A design review of a minibinder against an anti-sigma factor antagonist

The starting design was a 74-residue helical minibinder that lay with its second and third helices against a largely helical face of the target, an anti-sigma factor antagonist. All structures and binding outcomes described here were computed, and none was measured.

Target sequence: MALTIASREVDGVTVLDLNGRITLGEGSVQLREAVRDLISKGSKNILLNMGDVNYIDSSGLGELVSAFTTAKNQGASVKLLGLTKKVKDVLQLTKLYTVFDIYDDEASAIASYK

Starting binder sequence: SKERRIKFKKILKELVPEDFDEEEIFILEVMIEIAVRPSDENKEFARELLKKLKKQDKKFEKVVDKFIKEIENQ

In silico complex, binder last:
């Protein structure tokens, strides 16, 4: 199952709605390209809605970290919304859970950029 | 790149088969995936995570030291 990504704007925050799998190949590439595109267009506040991401492999985790570090280097901020149990478990296992700003509620996530 | 990934995978294969379970191998594979992305920020981030891993669990010391050395050789 591939990854799909939909974009929307909420109060100056670009929200990417991710659906499916972030894995080696197509899923990781789509995430990388979507985030790079937003940064190149000047987006500073990027929220990844992970509520429908049901699987992530080591390549996908590498890409998620790269999105975070690339954004930070360009003066932007990438935050996560709505981790599924599988994704939360792998972030905890790899010690990456504390690296990201993670929210369970979209309104709270949006408010955090202010 | 493929070449960078191969170098890290060789280190993993040489050091890990004896004592590491699937979860520990997955942790190291994630560190590889961070380190192979072509940017100084990702290399520095990978280096810092590897240092934390080594500090928390001495079991990882040898493979972490080799991974850090490989990052610096990039």
């Amino acid at each position: 199952m591939a990854l799909t990504i939909a974009s929307r704007e909420v109060d100056g925050v670009t929200v990417l709605d991710l659906n499916g799998r972030i894995t080696l190949g197509e899923g990781s590439v789509q995430l990388r390209e979507a985030v790079r595109d937003l940064i190149s267009k000047g987006s500073k506040n990027i929220l990844l809605n992970m509520g429908d991401v049901n699987y992530i492999d080591s390549s996908g985790l590498g890409e998620l970290v790269s999105a975070f570090t690339t954004a930070k280097n360009q003066g932007a901020s990438v935050k996560l919304l709505g981790l599924t149990k599988k994704v939360k478990d792998v972030l905890q296992l790899t010690k990456l859970y504390t690296v990201f700003d993670i929210y369970d509620d979209e309104a709270s996530a949006i408010a955090s950029y202010k | 790149s493929k070449e960078r990934r191969i170098k890290f995978k060789k280190i993993l294969k040489e050091l890990v088969p004896e004592d590491f379970d699937e979860e520990e191998i997955f942790i190291l594979e994630v560190m590889i995936e961070i380190a192979v992305r072509p940017s100084d920020e990702n290399k520095e981030f990978a280096r810092e995570l590897l240092k934390k891993l080594k500090k928390q669990d001495k079991k990882f010391e040898k493979v972490v030291d080799k991974f850090i050395k490989e990052i610096e050789n990039q």

On the binder's second helix, Glu23, Phe26, Ile27 and Val30 covered a patch around target Leu61, Val90, Leu93 and Thr94, while Glu33 met target Ser58 and Ser59, and Ile34 met target Val65. Binder Arg37, in the following loop, formed a salt bridge with target Glu63. From the third helix, Glu41 and Asn42 hydrogen-bonded to target Asn73, Ser66 and Thr69, and Phe45 and Leu49 lay against target Val65, Thr69, Leu96 and Val99. Each trial substituted residues in the best design so far and was compared with it.

The first trial, p.Phe26Met + p.Phe45Tyr, was predicted to make binding far weaker. Binder Phe26 had spanned target Asp57, Ser58, Leu61, Val90, Leu93 and Thr94, whereas methionine reached only Asp57 and Ser58. Tyr45 kept the old ring's partners, though binder Leu49 lost target Leu96. The uncovered hydrophobic patch was a plausible cause, but neither substitution was tested alone.

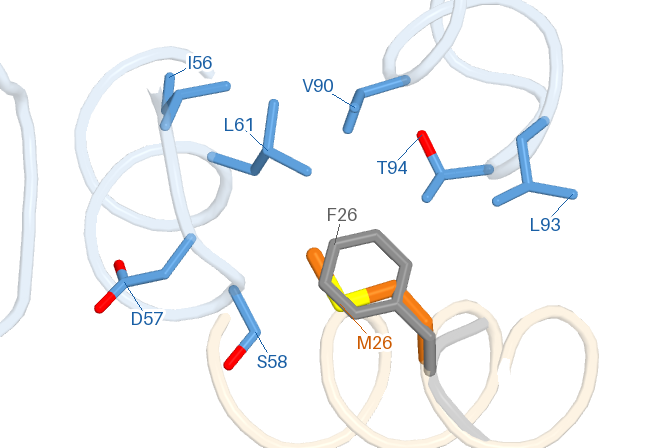
p.Phe26Met near target Leu61, Val90 and Leu93, with the old side chain gray, the new one orange and target residues blue. Dashes in these pictures mark polar contacts in a single prediction; the text counts only contacts that most of the models share.

The p.Phe26Tyr + p.Ile34Lys variant was dropped, with far worse predicted binding. It could not be placed reliably on the target, so its contacts were unknown. A hydroxyl near target Leu61 and a charge beside target Val65 could each have been costly to bury.

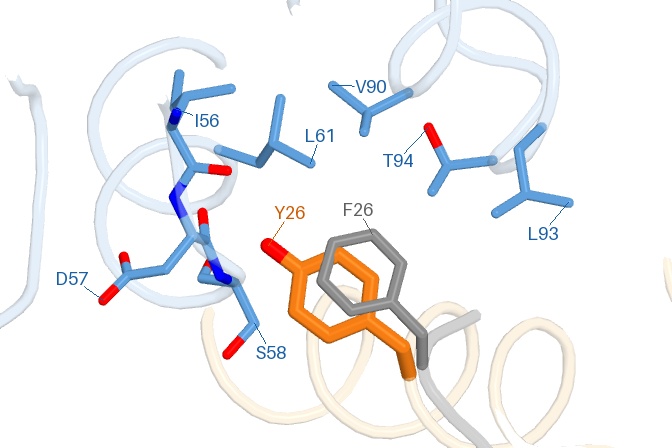
p.Phe26Tyr, laid onto the earlier design's pose, near target Leu61, Val90 and Thr94.

With p.Ile34Gln, the binder was expected to grip far worse, and again its position was uncertain. Isoleucine had rested on target Val65, and the result suggested that this nonpolar contact could not be handed to a polar amide.

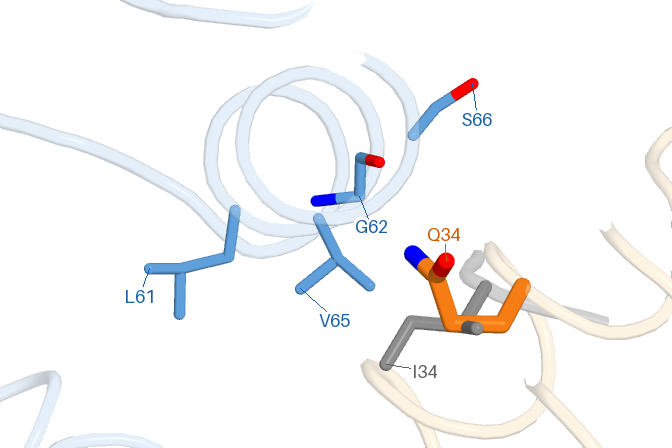
p.Ile34Gln with target Leu61, Gly62, Val65 and Ser66.

On the next prediction, p.Gln56Glu left binding about the same and was not kept. Binder Gln56 had only grazed target Lys95; glutamate formed a salt bridge with it, and binder Phe45 picked up target Leu96. A charge pair at the rim may gain little over contact with water.

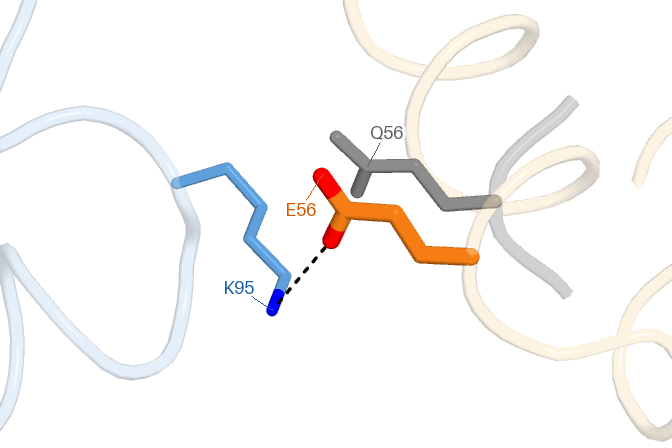
p.Gln56Glu with target Lys95.

The p.Glu33Asp variant was set aside as a weaker predicted binder. Aspartate still lay against target Ser58 and Ser59, and added hydrogen bonds to Ser58 and the Ser59 backbone. These contacts did not explain the loss.

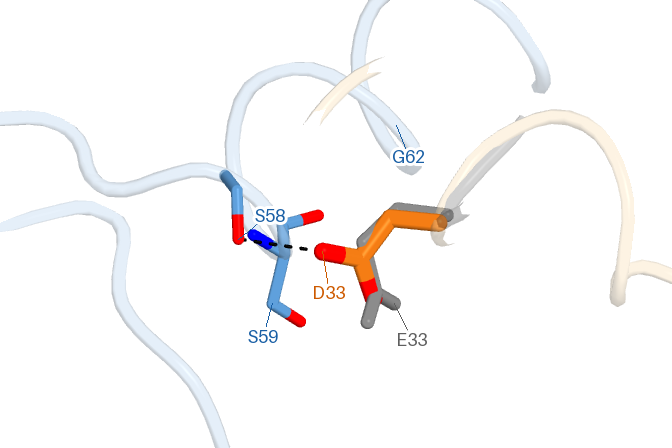
p.Glu33Asp with target Ser58, Ser59 and Gly62.

With p.Glu23Lys + p.Val30Thr, the modelled grip improved, and this became the best design so far. Lysine lay against target Leu93, as glutamate had. Threonine kept valine's contacts with target Leu61 and Thr94 but drew away from Ser58. Its similar shape and added hydroxyl may have suited this partly polar spot, although the credit could not be divided between the substitutions.

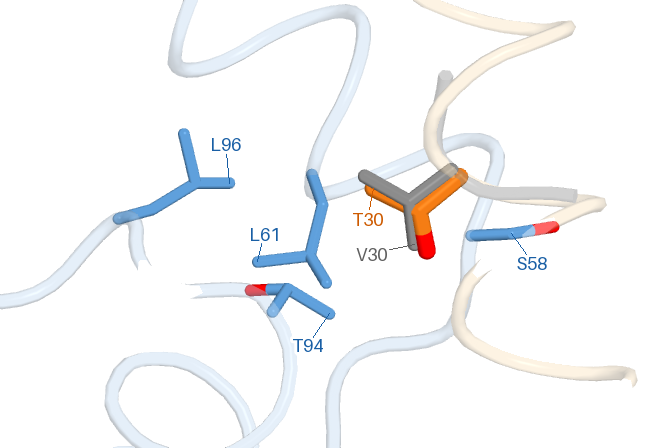
p.Val30Thr with target Ser58, Leu61, Thr94 and Leu96.

By the following prediction, p.Thr30Ala + p.Gln56Glu weakened binding. Alanine scarcely reached target Leu61 and Thr94, and binder Arg37 lost its hydrogen bond to the target Ser59 backbone. Glu56 again paired with target Lys95, and binder Phe45 gained target Phe68. Since Glu56 alone had been neutral earlier, lost packing at position 30 seemed the likelier cause.

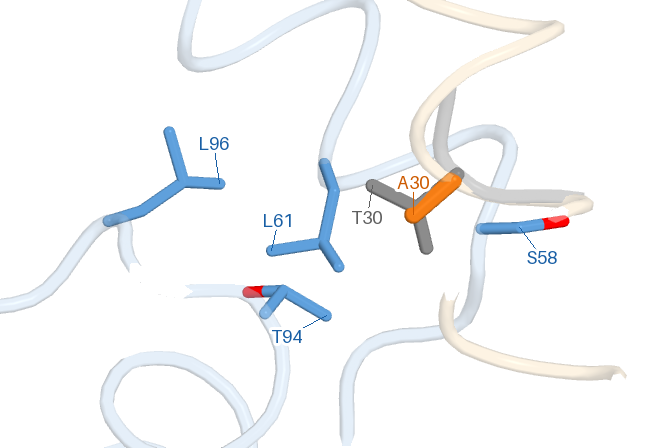
p.Thr30Ala with target Ser58, Leu61, Thr94 and Leu96.

The p.Phe26Ile + p.Ile34Arg variant was discarded, its computed binding far worse and its placement unreliable. It had exchanged the broad ring over target Leu61 and Val90 for a smaller branched group, and put a charge where Ile34 now met target Val65 and Leu96. Either could have disrupted the nonpolar center.

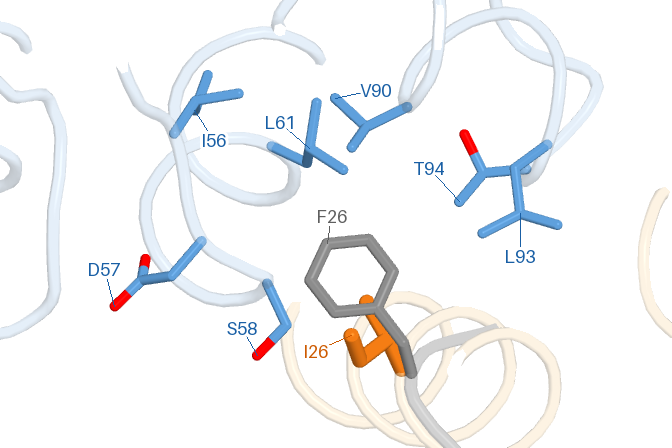
p.Phe26Ile, laid onto the earlier design's pose, near target Leu61, Val90 and Thr94.

With p.Glu29Asp, the predicted grip was about the same, so Glu29 stayed. Both acids merely brushed target Ser58, as might be expected of a peripheral position, and a new contact between binder Arg37 and target Ser66 brought no evident benefit.

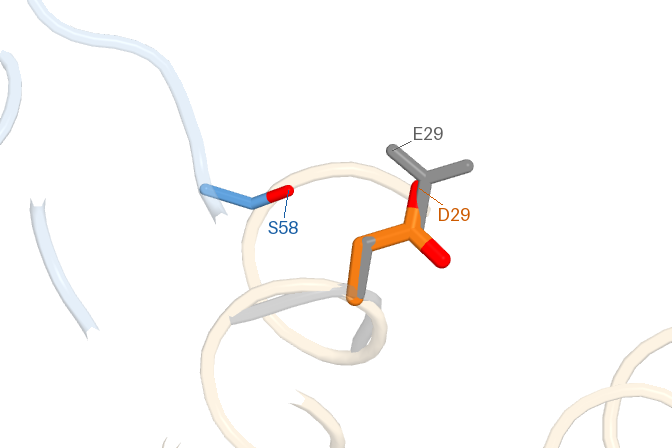
p.Glu29Asp with target Ser58.

In the next model, p.Arg37Lys + p.Leu49Asp made binding far weaker. Lysine preserved the salt bridge to target Glu63 but lost arginine's contact with Gly62 and its hydrogen bond to the Ser59 backbone. Aspartate all but lost target Leu96, on which leucine had rested. Both losses may have mattered, and a new hydrogen bond from binder Glu41 to target Asn73 did not compensate.

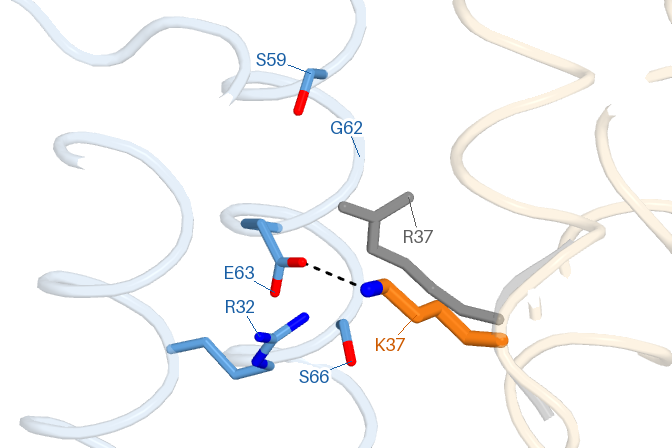
p.Arg37Lys with target Arg32, Ser59, Gly62, Glu63 and Ser66.

The p.Glu29Gln + p.Glu33Thr variant was dropped for far poorer predicted binding. Position 29 still only skimmed target Ser58. Thr33 hydrogen-bonded to the Ser58 backbone but no longer reached Ser59. That shorter reach was one possible cause, as was the removal of both negative charges.

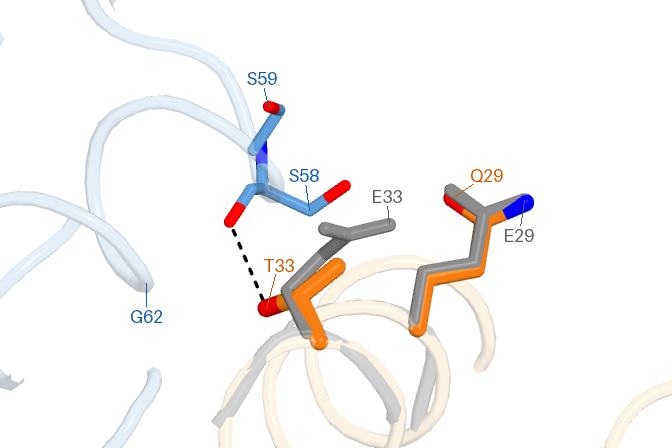
p.Glu33Thr and p.Glu29Gln with target Ser58, Ser59 and Gly62.

With p.Asn42Leu, the binder was expected to hold about as well, and Asn42 was retained. Leucine traded a hydrogen bond to target Thr69 for packing against Ser66 and Thr69, while binder Glu41 bonded to target Asn73. Binder Arg37 shifted from target Ser59 and Gly62 toward Glu63 and the like-charged Arg32. Gains and losses may have cancelled.

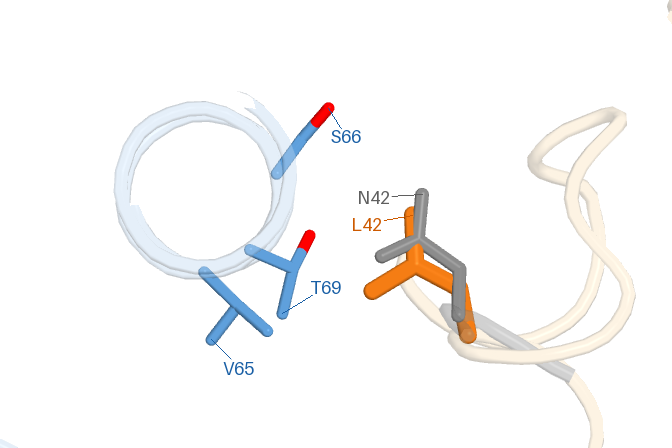
p.Asn42Leu with target Val65, Ser66 and Thr69.

On the prediction for p.Glu29Gln + p.Thr30Val, binding was weaker. Gln29 remained marginal, and valine regained target Ser58 alongside Leu61 and Thr94. This was consistent with threonine having helped earlier, although an effect of Gln29 could not be excluded.

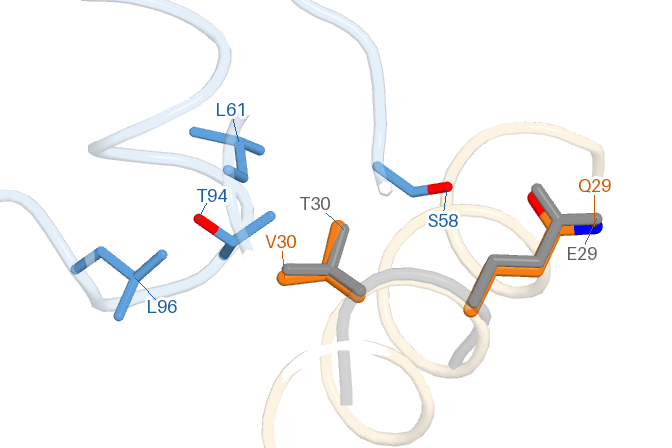
p.Thr30Val and p.Glu29Gln with target Ser58, Leu61, Thr94 and Leu96.

The p.Glu41Gln variant showed neither gain nor loss in predicted binding and was not carried forward. Glutamate had touched target Asn73, and glutamine added a hydrogen bond to it, probably too exposed to count for much.

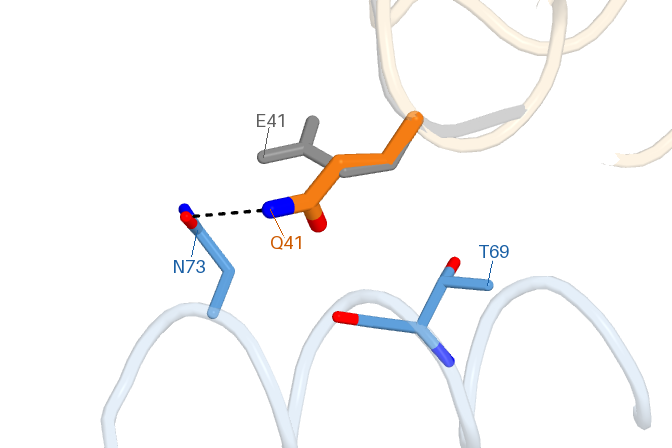
p.Glu41Gln with target Thr69 and Asn73.

With p.Asn42Tyr, the computed grip worsened. Where asparagine had bonded to target Thr69, tyrosine bonded to Ser66, Thr69 and Thr70. Binder Arg37 lost the target Ser59 backbone and approached target Arg32, but it had done so harmlessly with Leu42, so the contacts left the decline unexplained.

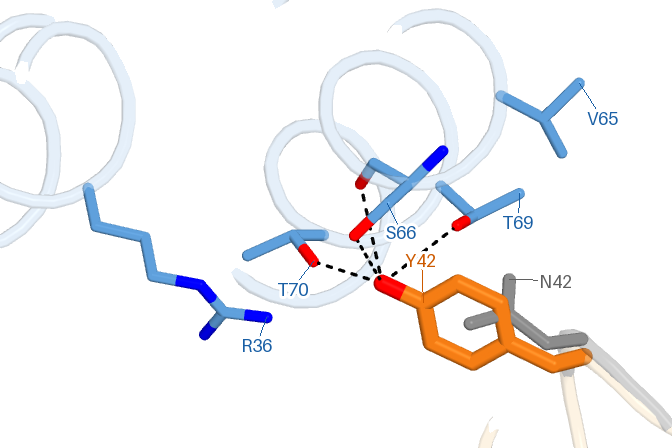
p.Asn42Tyr with target Arg36, Val65, Ser66, Thr69 and Thr70.

For p.Ile27Gln + p.Glu33Arg, the prediction was far weaker binding. Glutamine stayed against target Leu93 and added a hydrogen bond to its backbone. Arg33 kept target Ser58 and Ser59, but binder Arg37 lost its bond to Ser59. Repulsion between the neighboring arginines, or a polar group against Leu93, could have been responsible.

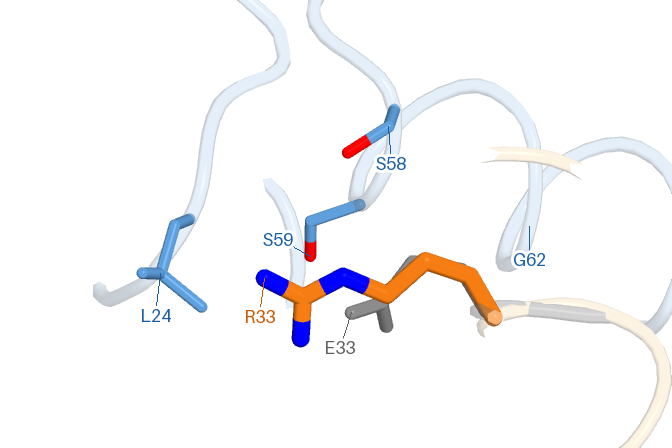
p.Glu33Arg with target Leu24, Ser58, Ser59 and Gly62.

The p.Glu33Asp + p.Ile34Val variant was rejected, being modelled to bind far worse. Asp33 repeated its hydrogen bonds to target Ser58 and Ser59, while Val34 kept target Val65 but fell short of Leu96. Asp33 alone had cost less in the starting design, suggesting that the smaller valine added to the damage.

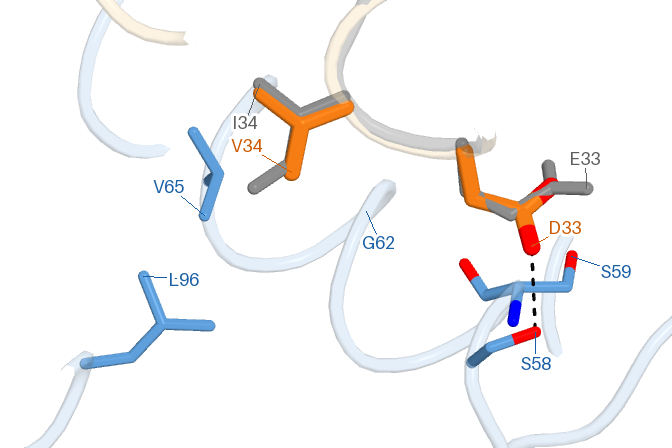
p.Glu33Asp and p.Ile34Val with target Ser58, Ser59, Gly62, Val65 and Leu96.

With p.Phe45Ile, the binder was predicted to grip better, and it became the best design so far. Isoleucine kept target Val65 and Val99 and gave up Leu96. Binder Glu41 and Asn42 now packed against target Thr69, and binder Leu49 against target Lys95, so the smaller side chain may have let the third helix settle more closely.

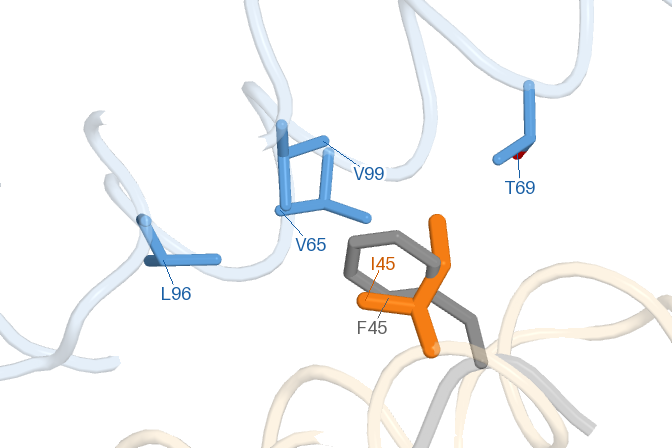
p.Phe45Ile with target Val65, Thr69, Leu96 and Val99.

On the prediction for p.Ile34Phe, binding became far weaker. The ring added target Gly62 to Val65 and Leu96, but binder Ile45 lost target Val65 and Val99, and binder Asn42 lost its packing on target Thr69. The extra bulk seemed to prop the third helix away.

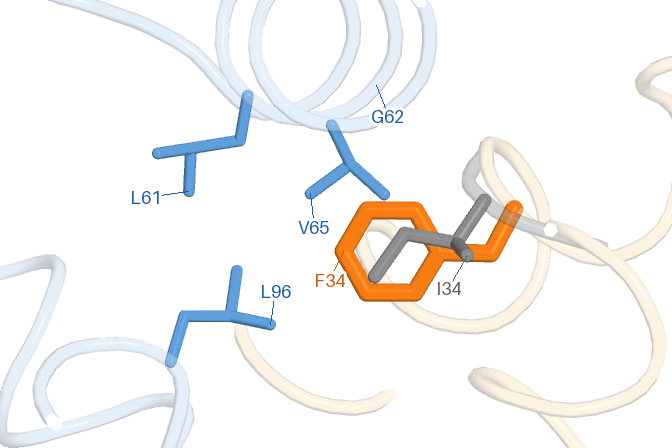
p.Ile34Phe with target Leu61, Gly62, Val65 and Leu96.

The best design overall carried p.Glu23Lys + p.Val30Thr + p.Phe45Ile. It was predicted to bind far better than the starting design, with a confidently modelled interface.

Final binder sequence: SKERRIKFKKILKELVPEDFDEKEIFILETMIEIAVRPSDENKEIARELLKKLKKQDKKFEKVVDKFIKEIENQ

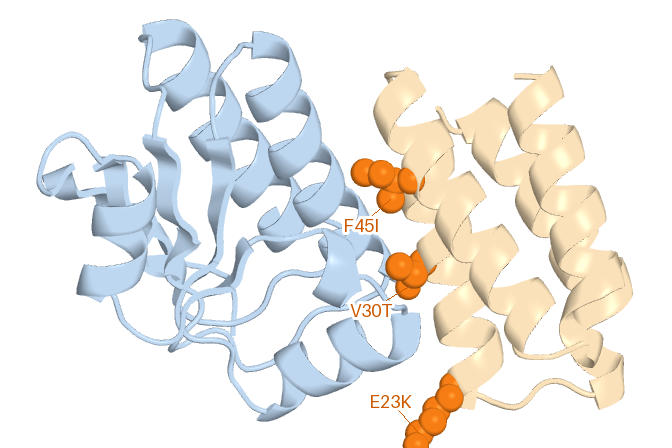
The final complex, with the target pale blue, the binder pale orange and the side chains that differ from the start as orange spheres.

The predictions favored a closely fitted hydrophobic center. Binder position 34 called for isoleucine against target Val65 and Leu96, since variants with smaller, larger, polar or charged residues there all fared far worse. Position 45 preferred isoleucine to phenylalanine against target Val65 and Val99. Phe26 over target Leu61 and Val90, Ile27 on Leu93 and Leu49 on Leu96 also appeared worth keeping, though they were only replaced alongside other substitutions. Thr30 against target Leu61 and Thr94 was favored in combination with Lys23.

Around that center, the models favored glutamate at binder position 33 beside target Ser58 and Ser59 and, less certainly, arginine at 37 reaching target Glu63 and the Ser59 backbone. Position 42 accepted asparagine or leucine but disfavored tyrosine, while 29, 41 and 56 tolerated conservative single substitutions. The predictions argued against putting polarity or excess bulk into the center, and against valuing added hydrogen bonds or rim salt bridges for their own sake.